# Mutating a minibinder against formylmethanofuran dehydrogenase subunit D

The target was subunit D of formylmethanofuran dehydrogenase, an enzyme of methane-producing archaea.

Target sequence: MTLNAILITGRTINQGATIENKTSSDYQEATAYCELNPKDIGILGISPGSRVLVKTDHGDVVVKLKENIGNPDGMAFIPMGPWANAVVDPDTKGCGMPGFKGIPARIEPTDKKVLLMKELIARYK

Starting binder, 88 residues: GLELRFEQEIFFYFGEDLSLAILFQEYVDEEDPDKIEFRLYVNLYKKDENGEEKRYTLINESSEGLTMEELLEANWDVIKEIIETLKN

Modelled complex:
């Protein structure tokens, strides 16, 4: 029930040109997820929408699982944002996009909750 | 392709080692100048124990068809929550 993967992070395409105000809950739904292809999801033995614990040498984070049929086998993707920051090397000022390097990650099902945005932000104080 | 035409960055400071930057960028398609893409980043900068500044992107939004003001307004509640969390 544990998947070994290479974790990539990066920008996601804005799906909607809407004027509606986004809440932190909306932003959490849009960025607090990990994409895997169907074969890798099958290895975990859970359904899309389930929670996973993602662990790297930089930390761990709980996010929701999404299916992306286009992902290569063994590739995990988490959008750039507060949740990905818990598991990737931070960018130094002026260094560019670190998510393209790929980071070894271990992914497993969990019953733990996805932290709120403000809980993650408060950790930097 | 898209070419950066304008950018502006505004900083909020929370002591010597922590700051938040709101970065506004305007990109224009050279082949279609009526197509303007605005990008909004909210970056957190934190100095580590060695004095090295690390950048953490918290918000990364873009939109075609919205004004800069509309893009900021759509994300302002989240930006306020981040600022308030860092202030307290």

The site spanned the target's loops around R11–T23, M80–P82 and P90–T92, helical residues including S24, Y27 and N85, and the C-terminal stretch M117–K125. The binder met it mainly with its fourth strand and first helix.

All structures and effects here were computed, not measured. Each mutant was built on, and compared with, the best binder so far, called the parent sequence.

## E53M + I82T

The binder's E53, on strand 4, only grazed target T92 and K93, while helix residue I82 rested against target M117 and I121. With E53M + I82T, predicted affinity fell sharply, and the mutant could not be placed reliably on the target. A smaller, polar threonine probably suited that hydrophobic patch poorly, though neither mutation was tested alone.

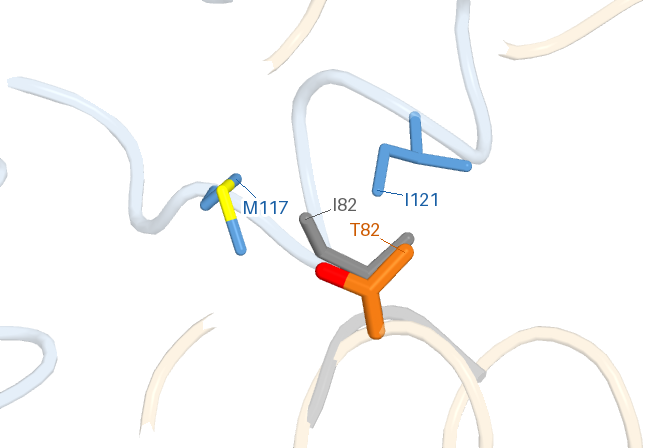
I82T beside target M117 and I121, with the old side chain gray, the new one orange and target residues blue. In every panel, a dashed line is a polar contact in that particular model; some don't hold up in repeat predictions, and the text doesn't count them.

## R55W + T57V + E73R

On strand 4, R55 formed a salt bridge and a backbone hydrogen bond with target D91, and T57 touched target M80 and N85. Helix residue E73 brushed target N21. Given these mutations, the binder was expected to bind about as well as before. W55 kept the backbone bond without the salt bridge, V57 preserved threonine's contacts, and R73 stayed peripheral. The charge at 55 appeared dispensable.

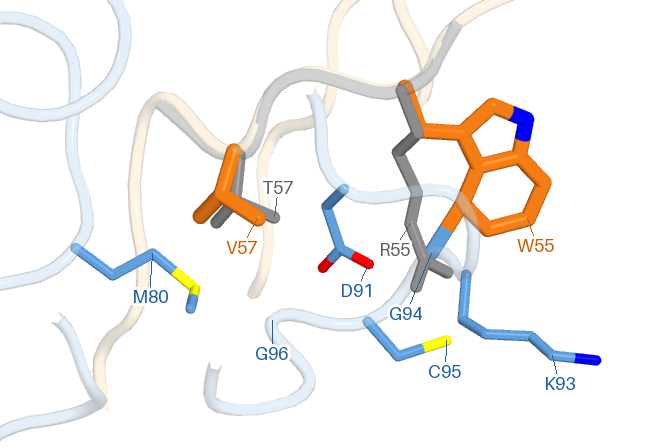
R55W and T57V near target M80, D91 and K93–G96.

## R55K + S62W

R55 paired with target D91, and S62, farther along strand 4, hydrogen-bonded to target N14 through the backbone. For predicted binding, R55K + S62W was neutral. K55 stayed against D91 but formed no salt bridge, and W62 traded the N14 bond for contact with target R11. Both positions seemed tolerant.

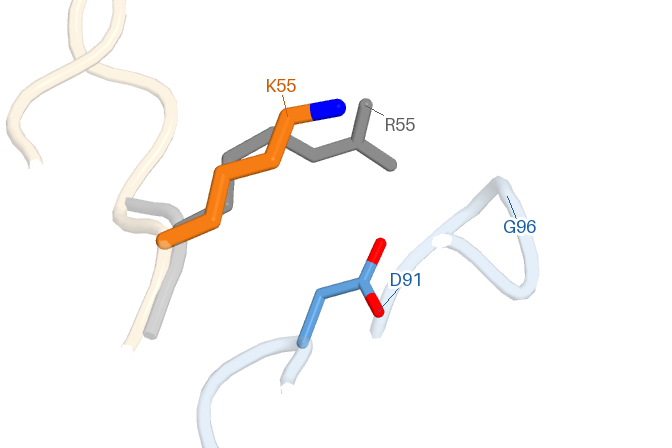
R55K near target D91 and G96.

## L18I

L18, on strand 2, lay against target Y124. Introduced alone, L18I left the modelled affinity essentially unchanged. The similarly hydrophobic isoleucine kept that contact, and binder E61 lost a hydrogen bond to target N14 at no evident cost.

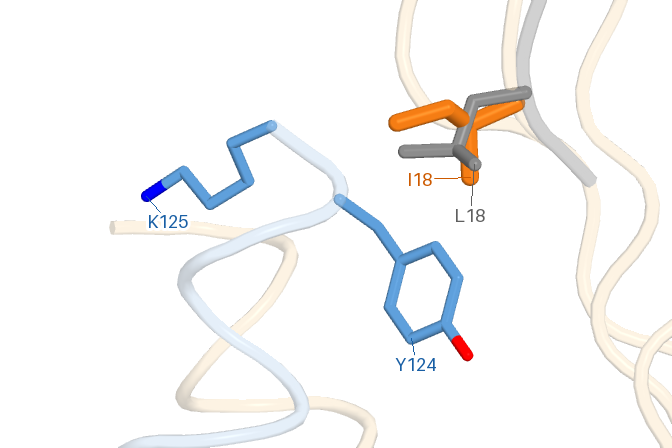
L18I near target Y124 and K125.

## E70T + E81L + T85A

Along the binder's helix, E70 skimmed target I19, E81 hydrogen-bonded to target S24, and T85 touched target I121, A122 and K125. With all three mutated, predicted affinity decreased. T70 made no lasting contact, L81 exchanged the S24 bond for packing against target K118, and A85 no longer reached A122. Losing that bond or shrinking the side chain at 85 could each have contributed.

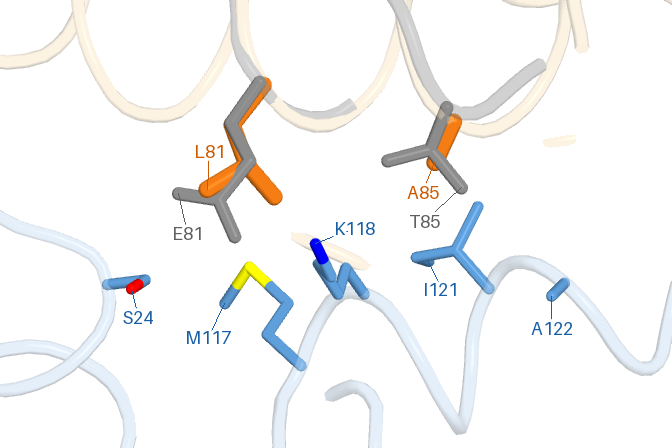
T85A and E81L near target S24, M117, K118, I121 and A122.

## R39E + A74E

R39, on strand 3, sat near the like-charged target R11, and helix residue A74 shared a backbone hydrogen bond with target K22. Given R39E + A74E, the binder was predicted to bind no differently. Yet E39 formed a salt bridge with R11, and E74 added one with K22. Exposed ion pairs must compete with water, which may explain the lack of gain.

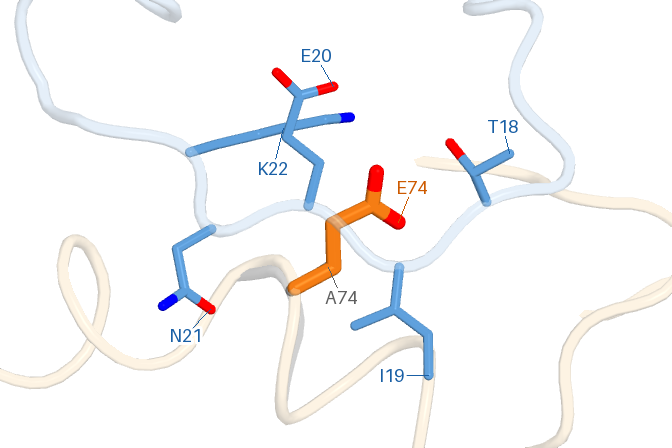
A74E beside the target's T18–K22 loop.

## E37L + L58R

E37, on strand 3, was at the fringe of target R11. L58, on strand 4, lay against target I121 and made a backbone hydrogen bond to target Y27. For predicted binding, the pair was detrimental. L37 had no stable contact, while R58 gave up both partners for target M80, and binder T57 lost its hold on target M80 and N85. A long, charged side chain at a hydrophobic spot plausibly disturbed the strand.

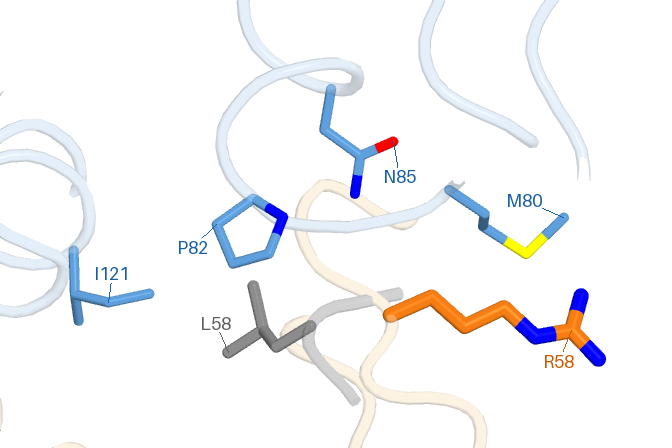
L58R among target M80, P82, N85 and I121.

## N60V + S62N + T85Y

On strand 4, N60 leaned on target R11 and S62 bonded to target N14, while helix residue T85 touched target I121, A122 and K125. These mutations gave a computed affinity close to the parent's. V60 kept R11 and gained a backbone hydrogen bond to target Y27, whereas N62 lost the N14 bond. Y85 swapped A122 for target K118, suggesting room for bulk at this end of the helix.

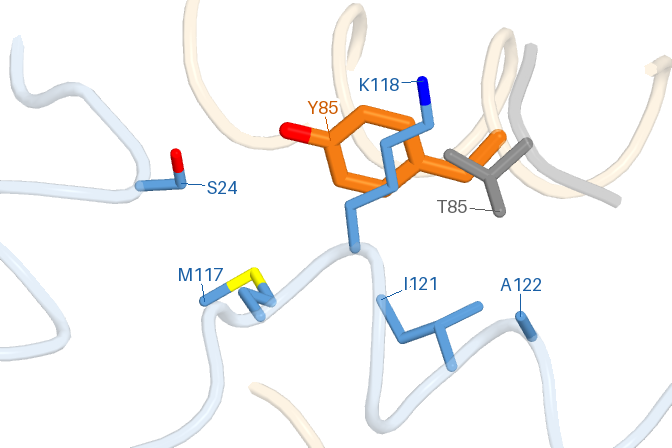
T85Y near target S24, M117, K118, I121 and A122.

## N60D + N75D + E81I

N60 touched target R11, while on the helix N75 grazed target K22 and E81 bonded to target S24. With this combination, predicted affinity dropped, even though D60 and D75 formed salt bridges with R11 and K22. I81 could not hydrogen-bond to S24. That loss echoed the E81L mutant and was a plausible cause, although the new aspartates may also have carried a cost.

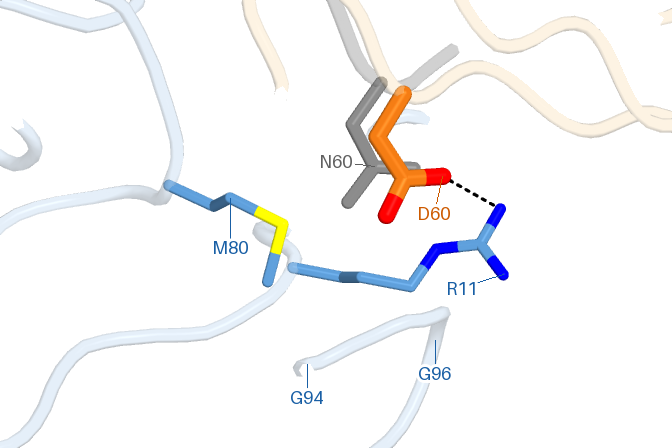
N60D near target R11, M80, G94 and G96.

## K46G + R55H + L86D

K46, on strand 3, lay against target Y124 and hydrogen-bonded to its backbone. R55 paired with target D91, and helix residue L86 touched target I121. So mutated, the binder was predicted to bind far worse, with no credible bound arrangement. Since 55 had tolerated other residues, the likelier causes were stripping the side chain from 46 and placing a charge beside hydrophobic I121.

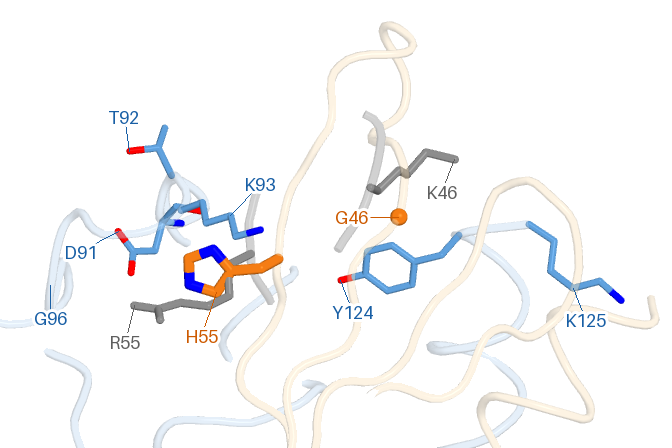
R55H and K46G, overlaid on the parent's pose, near target D91–K93, G96, Y124 and K125.

## L18I + Y56K

L18 touched target Y124, and Y56, on strand 4, nestled among target N85, P90 and Y124. For predicted binding, L18I + Y56K was severely detrimental, and no dependable complex emerged. Because L18I alone had been neutral, Y56K was the probable cause. A flexible, charged lysine would be a poor substitute for a flat ring between proline and tyrosine.

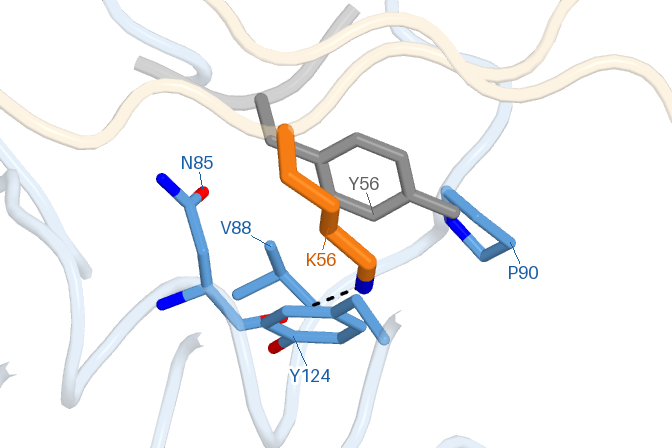
Y56K among target N85, V88, P90 and Y124.

## Y41D + G65T

Y41, on strand 3, made only glancing contact with target R11, and loop residue G65 had no regular partner. Together, the mutations improved the predicted affinity, and this mutant became the parent sequence. D41 formed a salt bridge with R11, while T65 still had no lasting contact. Position 41 may have placed an acid better than 39 or 60 did, but an effect of threonine on the loop could not be excluded.

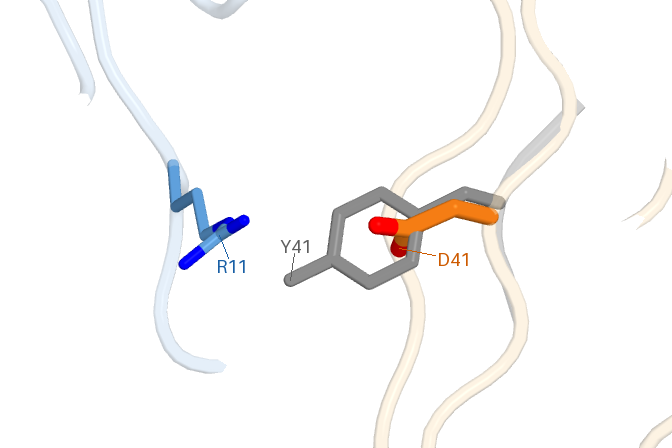
Y41D beside target R11.

## K54L

In the new parent, K54 on strand 4 rested against target P90. With K54L, predicted affinity stayed put. Leucine kept the contact, presumably doing the job of lysine's hydrocarbon stem, and binder N60 picked up target M80.

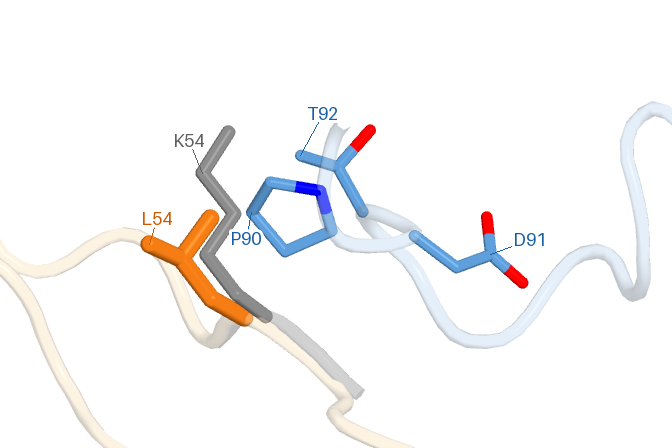
K54L near target P90, D91 and T92.

## D34N + K54H + E61V

Loop residue D34 had no consistent target contact, K54 touched target P90, and E61 on strand 4 formed a salt bridge with target K22. Given these mutations, the binder was expected to bind much like its parent. N34 stayed uninvolved, H54 touched target P90 and T92, and V61 lost the salt bridge, which apparently contributed little.

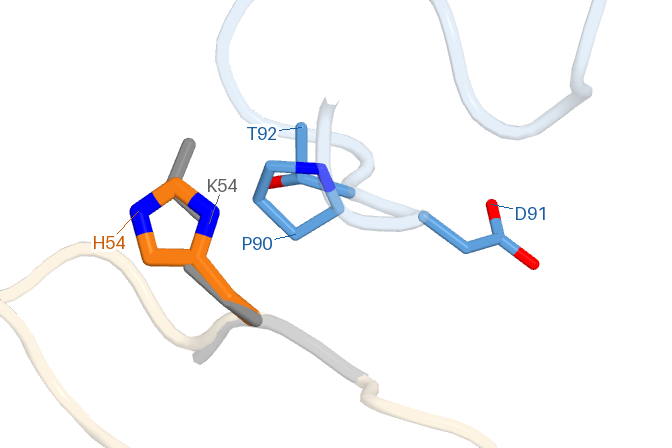
K54H near target P90, D91 and T92.

## Y56I + E81K

Y56 sat among target N85, P90 and Y124, and E81 bonded to target S24 while touching target M117. For predicted binding, this pair was strongly detrimental. I56 no longer reached P90, K81 lost the S24 bond, and binder L18 came away from Y124. Both positions had featured in earlier setbacks, so the blame may have been shared.

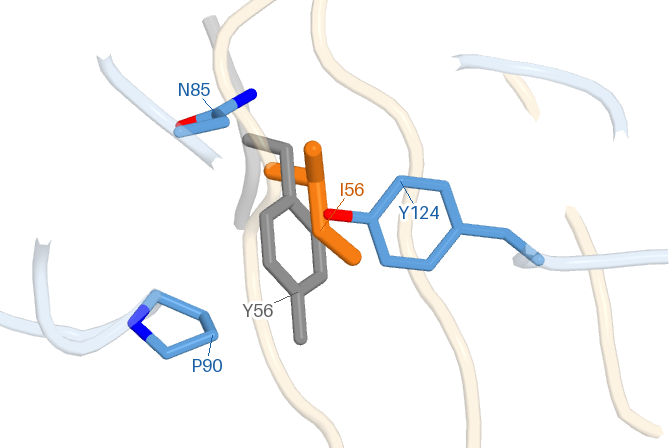
Y56I among target N85, P90 and Y124.

## A74S

A74, on the helix, shared a backbone hydrogen bond with target K22. Introduced alone, A74S improved the modelled affinity and was carried forward. Serine kept the same bond, and the new contacts appeared on strand 4: binder N60 gained a backbone bond with target T12 and contact with target M80, and binder E61 settled against T12. The small polar residue may have let the binder seat differently, though its own contacts did not explain the gain.

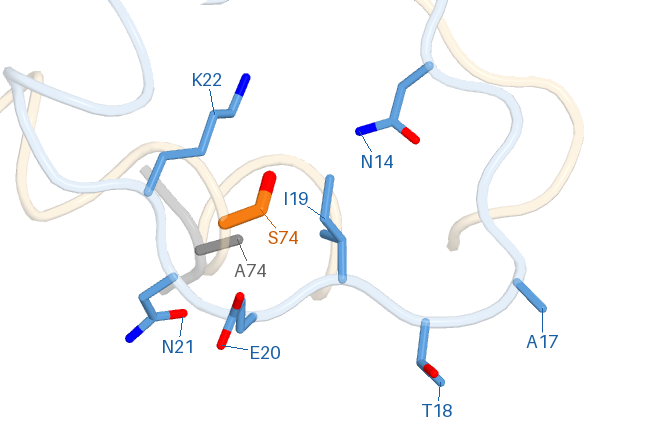
A74S near target N14 and the A17–K22 loop.

## E3V + N60A + E61V

E3, on strand 1, had no persistent target contact. N60 touched target R11, T12 and M80, and E61 engaged target T12, N14 and K22. With these mutations, predicted affinity held steady. V3 stayed uninvolved and A60 retained asparagine's contacts, while V61 exchanged glutamate's for a backbone hydrogen bond to R11. This stretch seemed to rely largely on its main chain.

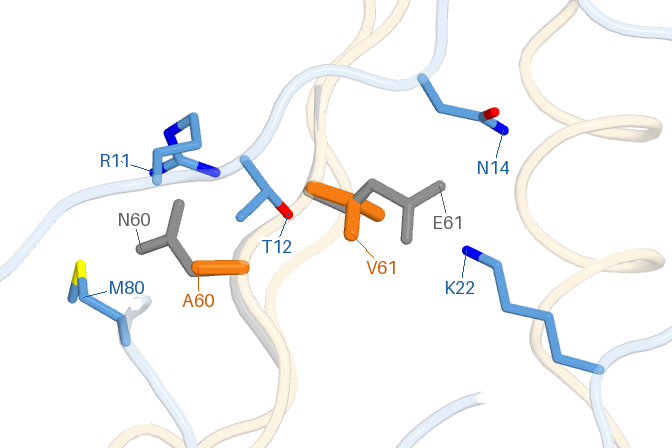
N60A and E61V near target R11, T12, N14, K22 and M80.

## E9K + F12V + N60A

E9 and F12, on strand 1, had no regular target partners, while N60 touched target R11 and M80 and paired with the backbone of target T12. Given these mutations, the binder was predicted to bind better, and all three were kept. K9 and V12 made no lasting contacts, and A60 preserved the old ones. Binder K54 gained a salt bridge with target D91 as R55 let go of it, and binder E61 and L66 gained contacts with target R11 and N14, respectively. The effect may have been indirect, and no single mutation could be credited.

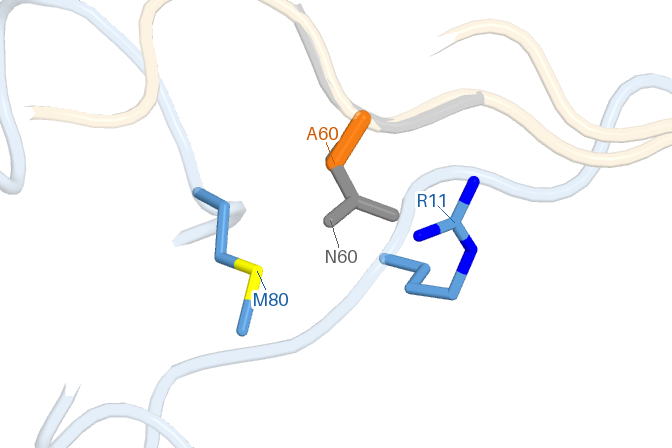
N60A near target R11 and M80.

## The final binder

The best design carried E9K + F12V + Y41D + N60A + G65T + A74S. Its interface was modelled with confidence, and its predicted binding was far better than that of the starting binder.

Final sequence: GLELRFEQKIFVYFGEDLSLAILFQEYVDEEDPDKIEFRLDVNLYKKDENGEEKRYTLIAESSETLTMEELLESNWDVIKEIIETLKN

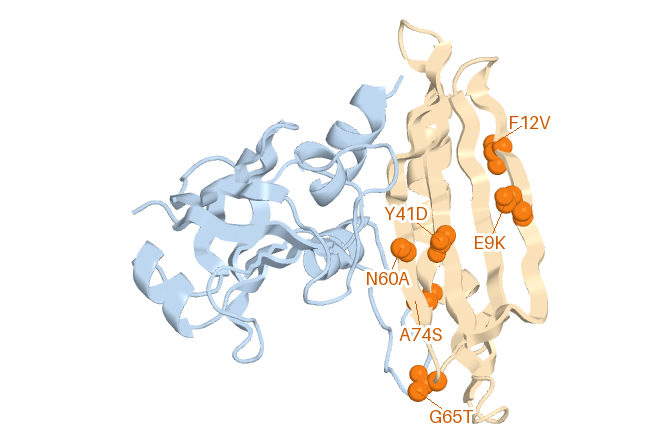
The final complex, with the target pale blue, the binder pale orange and side chains that differ from the start as orange spheres.

## What this target wants

The predictions favored keeping a largely hydrophobic core: the binder's aromatic Y56 between target P90 and Y124, and its aliphatic L58, I82 and L86 against target I121 and, for I82, M117. They also favored retaining binder K46 beside target Y124 and binder E81 as a hydrogen-bond partner for target S24. Most of this evidence came from combined mutations, with the clearest case at 56.

Along the target's R11–K22 loop, the favored design had an acid at binder position 41, a small alanine at 60, threonine at 65 and serine at 74, the only one of these to show a gain alone. In the final model, binder A60 and S62 made backbone bonds to target T12, while binder T65 and S74 bonded to the backbones of target G16 and E20.

Binder positions 54, 55, 61 and 62 accepted varied side chains, and extra salt bridges did not reliably improve predicted binding. The changes to avoid were charged or polar residues in the hydrophobic core, loss of the ring at 56, and replacement of E81.